Q: What chemical problem does this site pose?

A: The target, a C1q domain-containing protein from Mytilus, offers strands with exposed aliphatic and aromatic side chains, bordered by polar and charged loops. A binder has to cover the greasy surface without leaving polar groups buried and unpaired. All structures and binding outcomes here come from computation, not experiment.

Q: The target sequence is: MTTAAIIFTMIGVIQIGQMVPANMIGLSRKTRPAFTASLTAKKGLTAKQVMIFDKVWLKTGDIYNPATGVFTVPMNGLYLVSSSMMSDRGTHLHCHLWRNDQKNDGVFGTGFSQGSLNAVMDLNKGDSLTIRHDGGGNENVYGLHWSMFSAYLISK

The starting binder, a helical minibinder of 90 residues, is: SEEEQKELLELLKQRLKAKDIIPNADWKEGLKEMREVIEEFIKKLEKSDDEDSKFNQRNLIRKLKQLLKVIDVVEEVLEEKEKKKKKKKK

This is the structural model for those sequences.
């Protein structure tokens, strides 16, 4: 009993970083689609790899999957899509926003600085948005919530 | 830096002006709700008792405040597009 409770607790602690429930920080409302997620630990990206932002701060409904890094657009509308990507020290980072199978705006970090993306996009229900590493050599993404991915509905 | 943020905001403004986007009537409410969510998020982060989280969250708060400035630019441009639409109808 005591051993099983300890194991269950430790399993629960391990899974906390992958939690996806909406309103994780007690934000108590709004039905408009929104999510905000960040990267907790430094991550190496290989060519074309999807960046998975594993800490969800805000998520209305099941619109962002922190296991895959995918935002699935829940309804047609005009969205603000935002991302920040921090390169590791002394390195560069080359990523783009992808809408389905199409490359969109770039997010580039250069030598210990952040690249930022802010795009107003007319999206359709079911569209998949991701931040993906470009094709070059391997690059590193700085964690500790310096790198983020967000989307918010502006207008239906 | 502040100069880099200003350049990014100006780029956003130019790109949004160039897009053929005509916002629906509810965009003002959408931006208002977005601001409220972000401001409440910042307040919750600022009230955290976890000292390790406070250090790591300072950059998150800074970025959320930068996002509020992005919303200001979006509002400015959408207001401009709405005014042009109304003038053409007259």
């Amino acid at each position: 009993m005591t051993t099983a409770a300890i194991i269950f607790t430790m399993i629960g602690v391990i899974q906390i970083g992958q939690m996806v429930p909406a309103n994780m920080i007690g934000l108590s409302r709004k039905t408009r689609p929104a999510f905000t997620a960040s990267l907790t630990a430094k991550k190496g990206l290989t060519a074309k790899q999807v960046m998975i932002f594993d800490k969800v701060w805000l998520k209305t409904g099941d619109i962002y999957n922190p296991a895959t890094g995918v935002f699935t657009v829940p309804m047609n509308g005009l969205y603000l899509v935002s991302s920040s990507m921090m390169s590791d020290r002394g390195t560069h980072l080359h990523c783009h926003l992808w809408r389905n199978d199409q490359k969109n705006d770039g997010v580039f970090g250069t030598g210990f600085s952040q690249g930022s993306l802010n795009a107003v996009m007319d999206l359709n229900k079911g569209d998949s948005l991701t931040i993906r590493h470009d094709g070059g050599g391997n690059e590193n993404v700085y964690g500790l919530h310096w790198s983020m991915f967000s989307a918010y509905l502006i207008s239906k | 830096s502040e100069e880099e943020q200003k350049e990014l905001l100006e780029l956003l403004k130019q790109r949004l002006k160039a897009k053929d986007i005509i916002p629906n009537a509810d965009w003002k409410e959408g931006l208002k709700e977005m601001r409220e969510v972000i401001e409440e998020f910042i307040k919750k982060l600022e009230k955290s008792d976890d000292e390790d989280s406070k250090f790591n969250q300072r950059n998150l708060i800074r970025k959320l405040k930068q996002l509020l400035k992005v919303i200001d630019v979006v509002e400015e441009v959408l207001e401009e597009k709405e005014k042009k639409k109304k003038k053409k109808k007259k």

Calling the best design so far the parent, what happens to binding with W27M? The binder's Trp27, in helix 2, only grazes target Ile154 and Ser155.

A: Binding is predicted to improve, so this mutant becomes the parent. Met27 packs against both residues and reaches target Leu78, probably because a flexible chain settles where a rigid indole cannot. Binder Lys19 also gains target Val120 and a salt bridge to Asp122, while binder Ile21 and Asn24 lose their hold on Leu78 and Lys156, respectively.

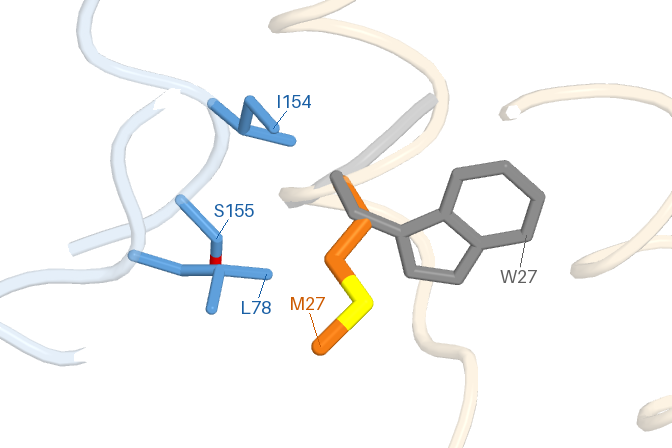
W27M beside Leu78, Ile154 and Ser155, with the old side chain gray, the new one orange and target residues blue. Each close-up shows one of several predicted models, with close polar atoms joined by dashes; the discussion ignores those that don't recur across predictions.

Q: Binder Leu60, in helix 3, rests on target Trp57 and Met148. Where does L60I stand?

A: Behind the parent in predicted binding. Ile60 keeps both partners, though binder Phe41 leaves target Thr36. Branching next to the backbone may suit this helical position less well, but the contacts hardly explain the drop.

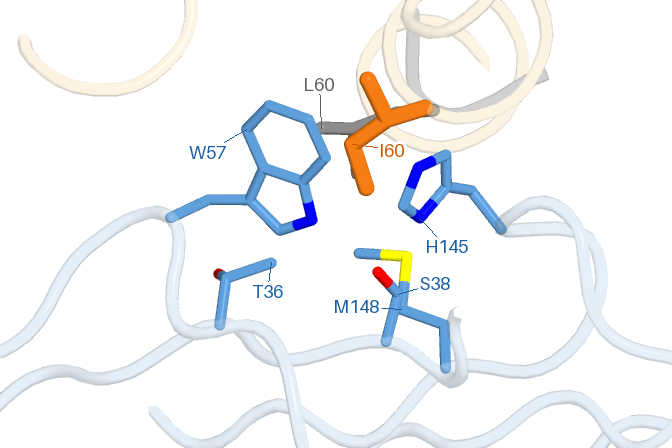
L60I with target Trp57 and Met148.

Q: Binder Arg15, in helix 1, pairs with target Asp105. Binder Asp26, in helix 2, forms a salt bridge and a backbone hydrogen bond with target Arg32, and hydrogen-bonds to Ser155 and the Lys156 backbone. What does R15N+D26L do to complex formation?

A: It is predicted to be strongly disfavoured, and no reliable binding arrangement emerges. Both substitutions remove a charge that had a partner, which is a plausible cause, but their shares cannot be separated.

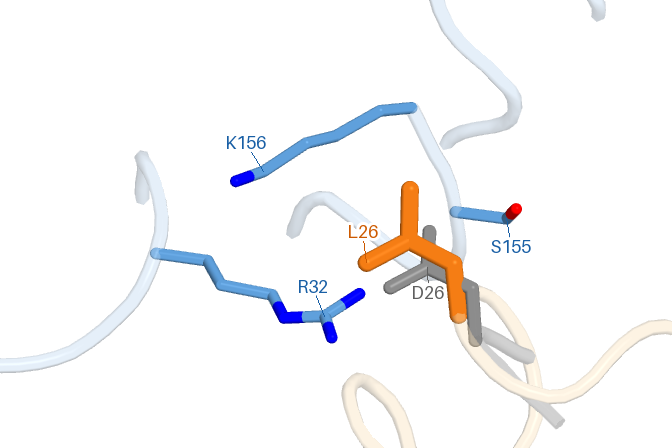
D26L overlaid on the earlier design's pose, near target Arg32, Ser155 and Lys156.

Q: What happens with M34F+N59Q? Binder Met34, in helix 2, lies on target Leu80 and Tyr152, and Asn59, in helix 3, on target Trp146.

A: Predicted binding deteriorates sharply. The new residues keep those partners, but the binder shifts, and its Lys19, Ile38 and Phe41 lose target Val120, Tyr152 and Thr36, respectively. The stiff ring may wedge the surfaces apart, although the longer glutamine could also be responsible.

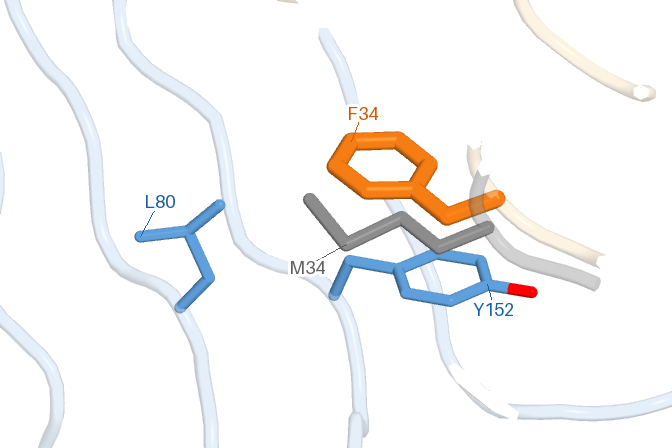
M34F with target Leu80 and Tyr152.

Q: How does D26N compare, with an amide replacing the carboxylate that faces target Arg32, Ser155 and Lys156?

A: It falls far behind in the predictions. Asn26 still hydrogen-bonds to Arg32 and Ser155, but the salt bridge and the bond to the Lys156 backbone disappear, as does binder Lys19's salt bridge. Similar shape without the charge seems insufficient.

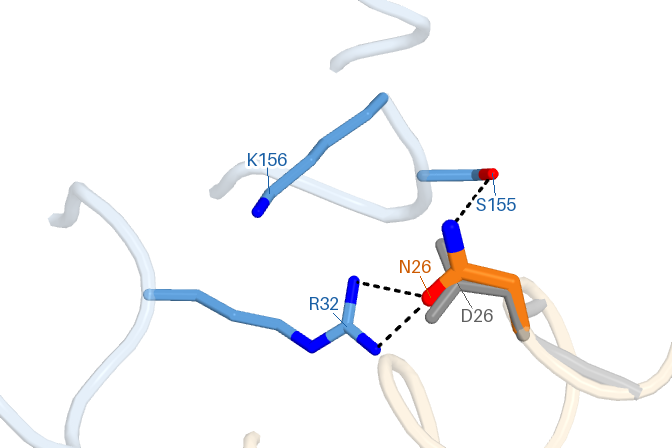
D26N near target Arg32, Ser155 and Lys156, with the old binder overlaid on the new pose.

Q: And the effect on the complex of D26E, which lengthens that same side chain by a methylene?

A: Complex formation is predicted to be heavily disfavoured. Glu26 retains the links to target Arg32 and the Lys156 backbone, yet merely leans on Ser155 without hydrogen-bonding to it. The position probably needs aspartate's short reach as well as its charge.

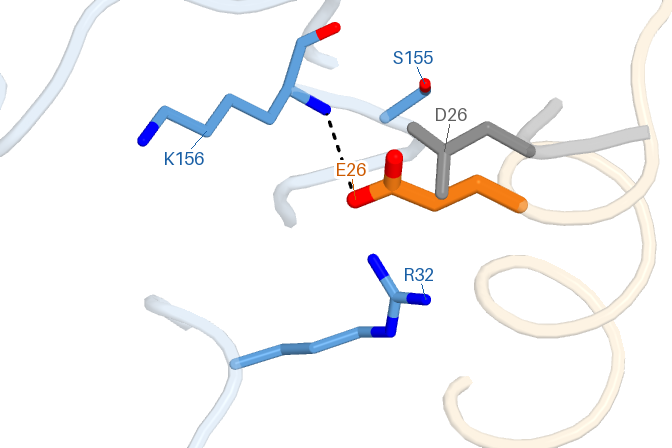
D26E with target Arg32, Ser155 and Lys156.

Q: Binder Leu45, in helix 2, packs against target Trp57. What does L45W do to binding?

A: Binding is expected to weaken. Trp45 only brushes Trp57, and binder Phe41 loses target Thr36. The larger ring apparently cannot fit as closely as leucine does.

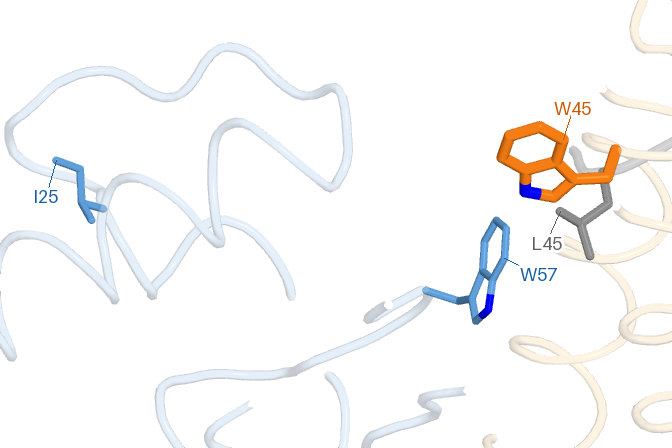
L45W with target Ile25 and Trp57.

Q: Where does L8H+D26M stand? Binder Leu8, in helix 1, skims target Ser116, while Asp26 holds its polar network around target Arg32.

A: Far behind the parent in modelled binding. His8 packs on target Ser116 and Leu117 and hydrogen-bonds to Asn118. Met26, however, makes only glancing contact with target Ile154, Ser155 and Lys156, and binder Lys19 loses its partners. Given the other mutants at 26, losing aspartate is the likelier cause.

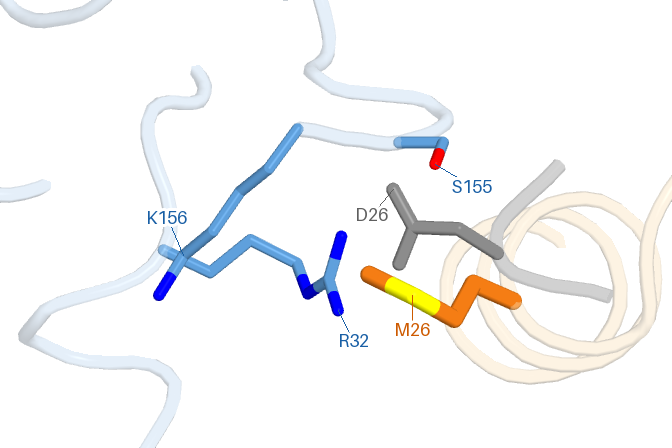
D26M with target Arg32, Ser155 and Lys156.

Q: In the binder's helix 2, Glu33 forms a salt bridge with target Arg32, and Glu40 lies against target Leu27. How does E33W+E40M affect complex formation?

A: It is predicted to suffer badly, with no trustworthy pose. Replacing acids with hydrophobic groups beside an arginine-bearing loop may spoil the charge match, though neither substitution can be blamed alone.

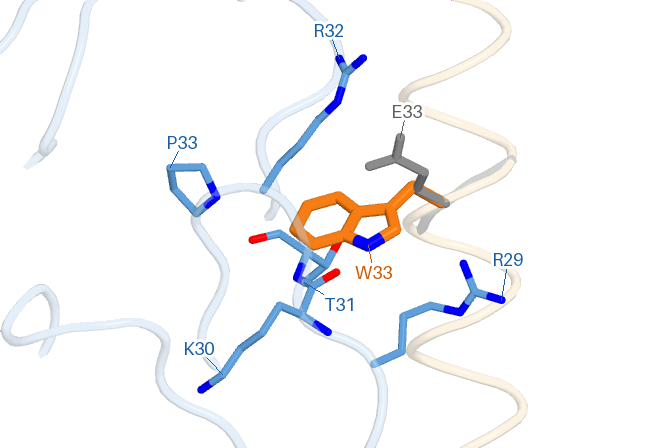
E33W overlaid on the earlier design's pose, near target Arg29, Thr31 and Arg32.

Q: What happens to binding with L12F+K63N? Binder Leu12, in helix 1, touches target Asn118. Lys63, in helix 3, hydrogen-bonds to target Gln114 and packs against it and Met148.

A: Predicted binding improves, and both substitutions pass into the new parent. Phe12 spreads over target Asn118, Ala119 and Val120. Asn63 keeps Met148 and hydrogen-bonds to Ser84, Gln114 and the backbones of His145 and Trp146. Binder Glu4 and Gln5 gain hydrogen bonds to target Ser113 and the Gln114 backbone, while Lys19 loses its partners and Met27 leaves Ile154. The ring plausibly covers more surface, and the short amide can both donate and accept hydrogen bonds, but the credit cannot be divided.

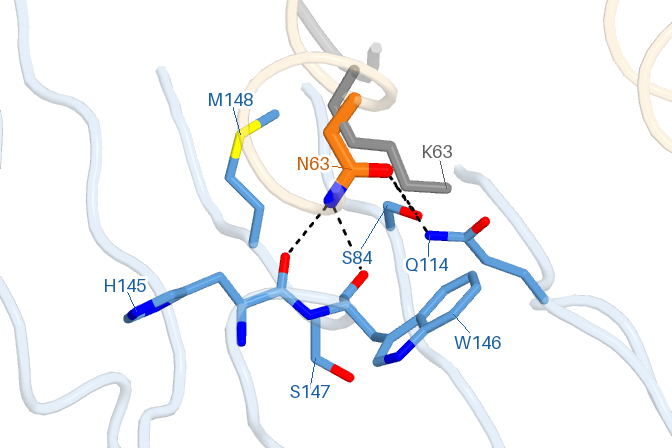
K63N among target Ser84, Gln114, His145, Trp146 and Met148.

Q: Binder Glu33 pairs with target Arg32, and binder Phe41, in helix 2, covers target Ile25, Thr36 and Trp57. How does E33D+F41L compare?

A: About level in predicted binding, so the parent stays. Asp33 switches its salt bridge to target Arg29. Leu41 keeps Ile25 and Trp57, and binder Val37 picks up target Leu58. These exchanges seem to balance.

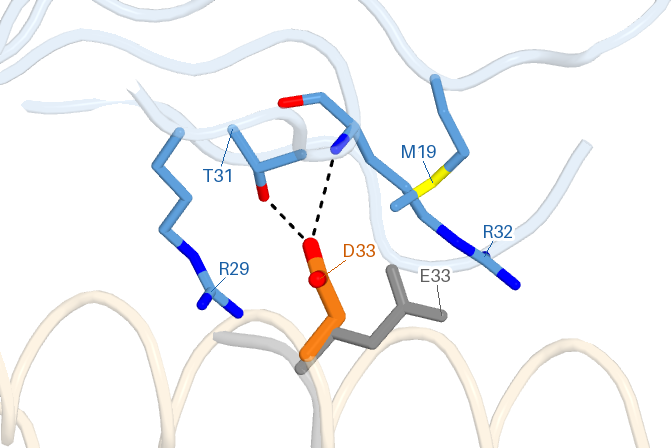
E33D with target Arg29 and Arg32.

Q: What does L60M do to the complex, at the binder leucine that sits on target Trp57 and Met148?

A: It is predicted to leave complex formation essentially unaffected. Met60 keeps Trp57 and trades Met148 for His145, which binder Asn56 now also reaches. Binder Gln57 loses Trp57, and Asn63 its bond to Ser84. Methionine, like leucine, does not branch beside the backbone, which may be why it is tolerated better than isoleucine was in the earlier parent.

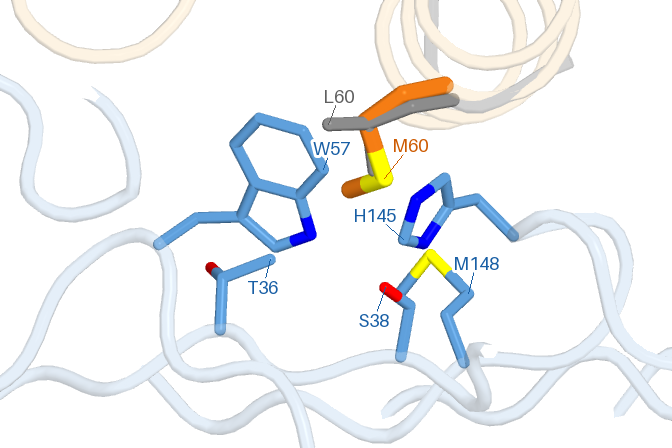
L60M with target Trp57, His145 and Met148.

Q: What happens with M34I+K44E? Binder Met34 contacts target Leu80 and Tyr152, while Lys44, also in helix 2, lightly touches target Ile25, Gly26 and Leu27.

A: Binding probably stays level, by the predictions. Ile34 keeps Tyr152 and swaps Leu80 for Ile154, and Glu44 finds no lasting partner. Binder Leu67 gains target Tyr152, while binder Glu36 loses its salt bridge to target Arg29. The hydrophobic patch appears able to repack around another aliphatic residue.

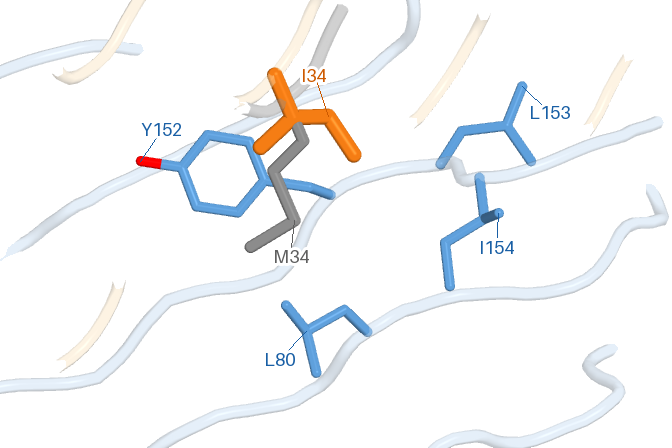
M34I with target Leu80, Tyr152 and Ile154.

Q: Where does L8H alone stand? In this parent, binder Leu8 just grazes target Gly115 and Ser116.

A: Roughly even in modelled binding. His8 is similarly loose, near target Gln114 and Ser116, so the position seems peripheral. That supports D26M as the problem in the earlier pair, although the parent has since changed.

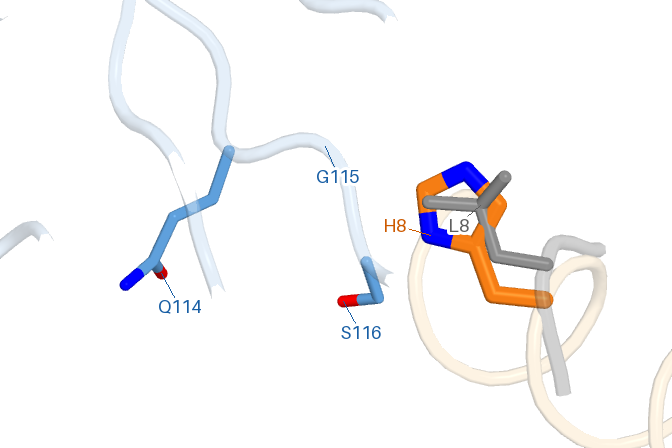
L8H with target Gln114, Gly115 and Ser116.

Q: How does E33D by itself affect the complex, shortening the binder acid that packs and pairs with target Arg32?

A: Little change is predicted. Asp33 gives up the packing but forms salt bridges with both target Arg29 and Arg32. These long, flexible partners can presumably accommodate either acid.

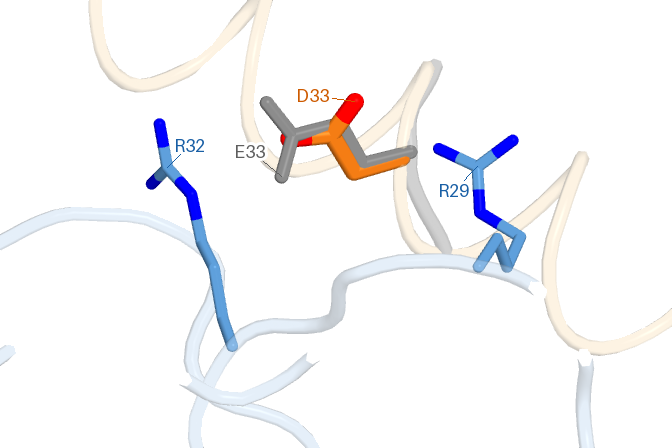
E33D with target Arg29 and Arg32.

Q: And what happens with F41L alone, replacing the binder ring that spans target Ile25, Thr36 and Trp57?

A: Binding is expected to stay about the same. Leu41 retains only Trp57, but binder Val37 gains target Leu58 and Lys19 regains Val120, perhaps compensating. Losing Thr36 is harmless here, so that loss is a weak explanation for the earlier declines.

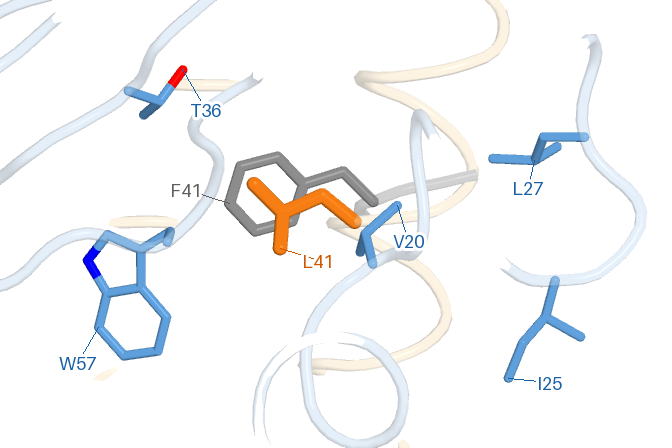
F41L with target Ile25, Thr36 and Trp57.

Q: Binder Asn56, in helix 3, sits loosely by target Leu144 and His145. How does N56E compare?

A: Level with the parent in predicted binding. Glu56 packs on Leu144, but its charge finds no partner, which may be why nothing is gained.

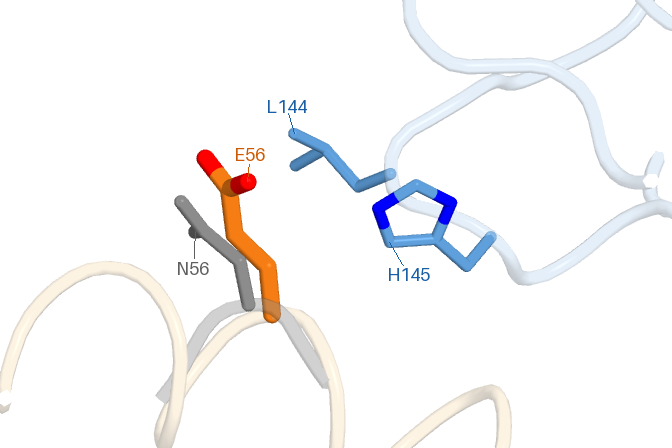
N56E with target Leu144 and His145.

Q: Which design is best overall?

A: The one carrying L12F+W27M+K63N, which has a confidently modelled interface and is predicted to bind better than the start. Its sequence is: SEEEQKELLELFKQRLKAKDIIPNADMKEGLKEMREVIEEFIKKLEKSDDEDSKFNQRNLIRNLKQLLKVIDVVEEVLEEKEKKKKKKKK

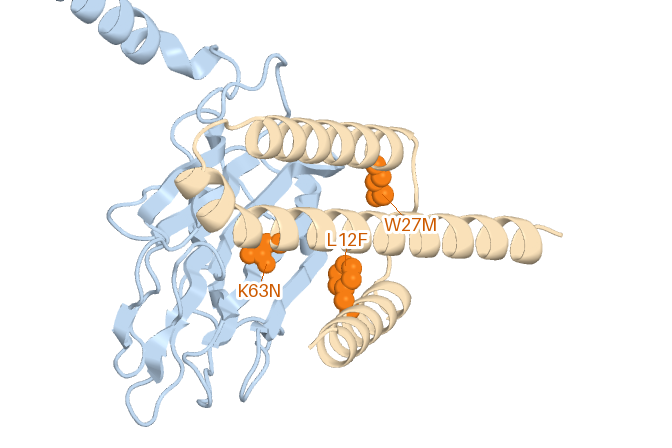
The final complex, with the target pale blue, the binder pale orange and side chains that differ from the start as orange spheres.

Q: What does this target want from a binder?

A: The predictions favour aspartate at binder position 26, with the charge and length to link target Arg32, Ser155 and Lys156. Either acid serves at 33. They also favour Phe12 over target Asn118 to Val120 together with Asn63 among the polar groups around Ser84, Gln114 and His145, a benefit seen only as a pair.

For the hydrophobic surface, they prefer methionine at binder position 27 against target Leu78, and accept methionine or isoleucine at 34 against Tyr152. Around target Trp57, the binder can use phenylalanine or leucine at 41, leucine at 45, and leucine or methionine at 60. Binder positions 8, 44 and 56 look more permissive.

The predictions argue against replacing Asp26, even conservatively, and against isoleucine at 60 or tryptophan at 27 or 45. They also discourage M34F+N59Q and E33W+E40M, so extra bulk is no guarantee of better packing, and the acids facing the target's basic loop are best kept.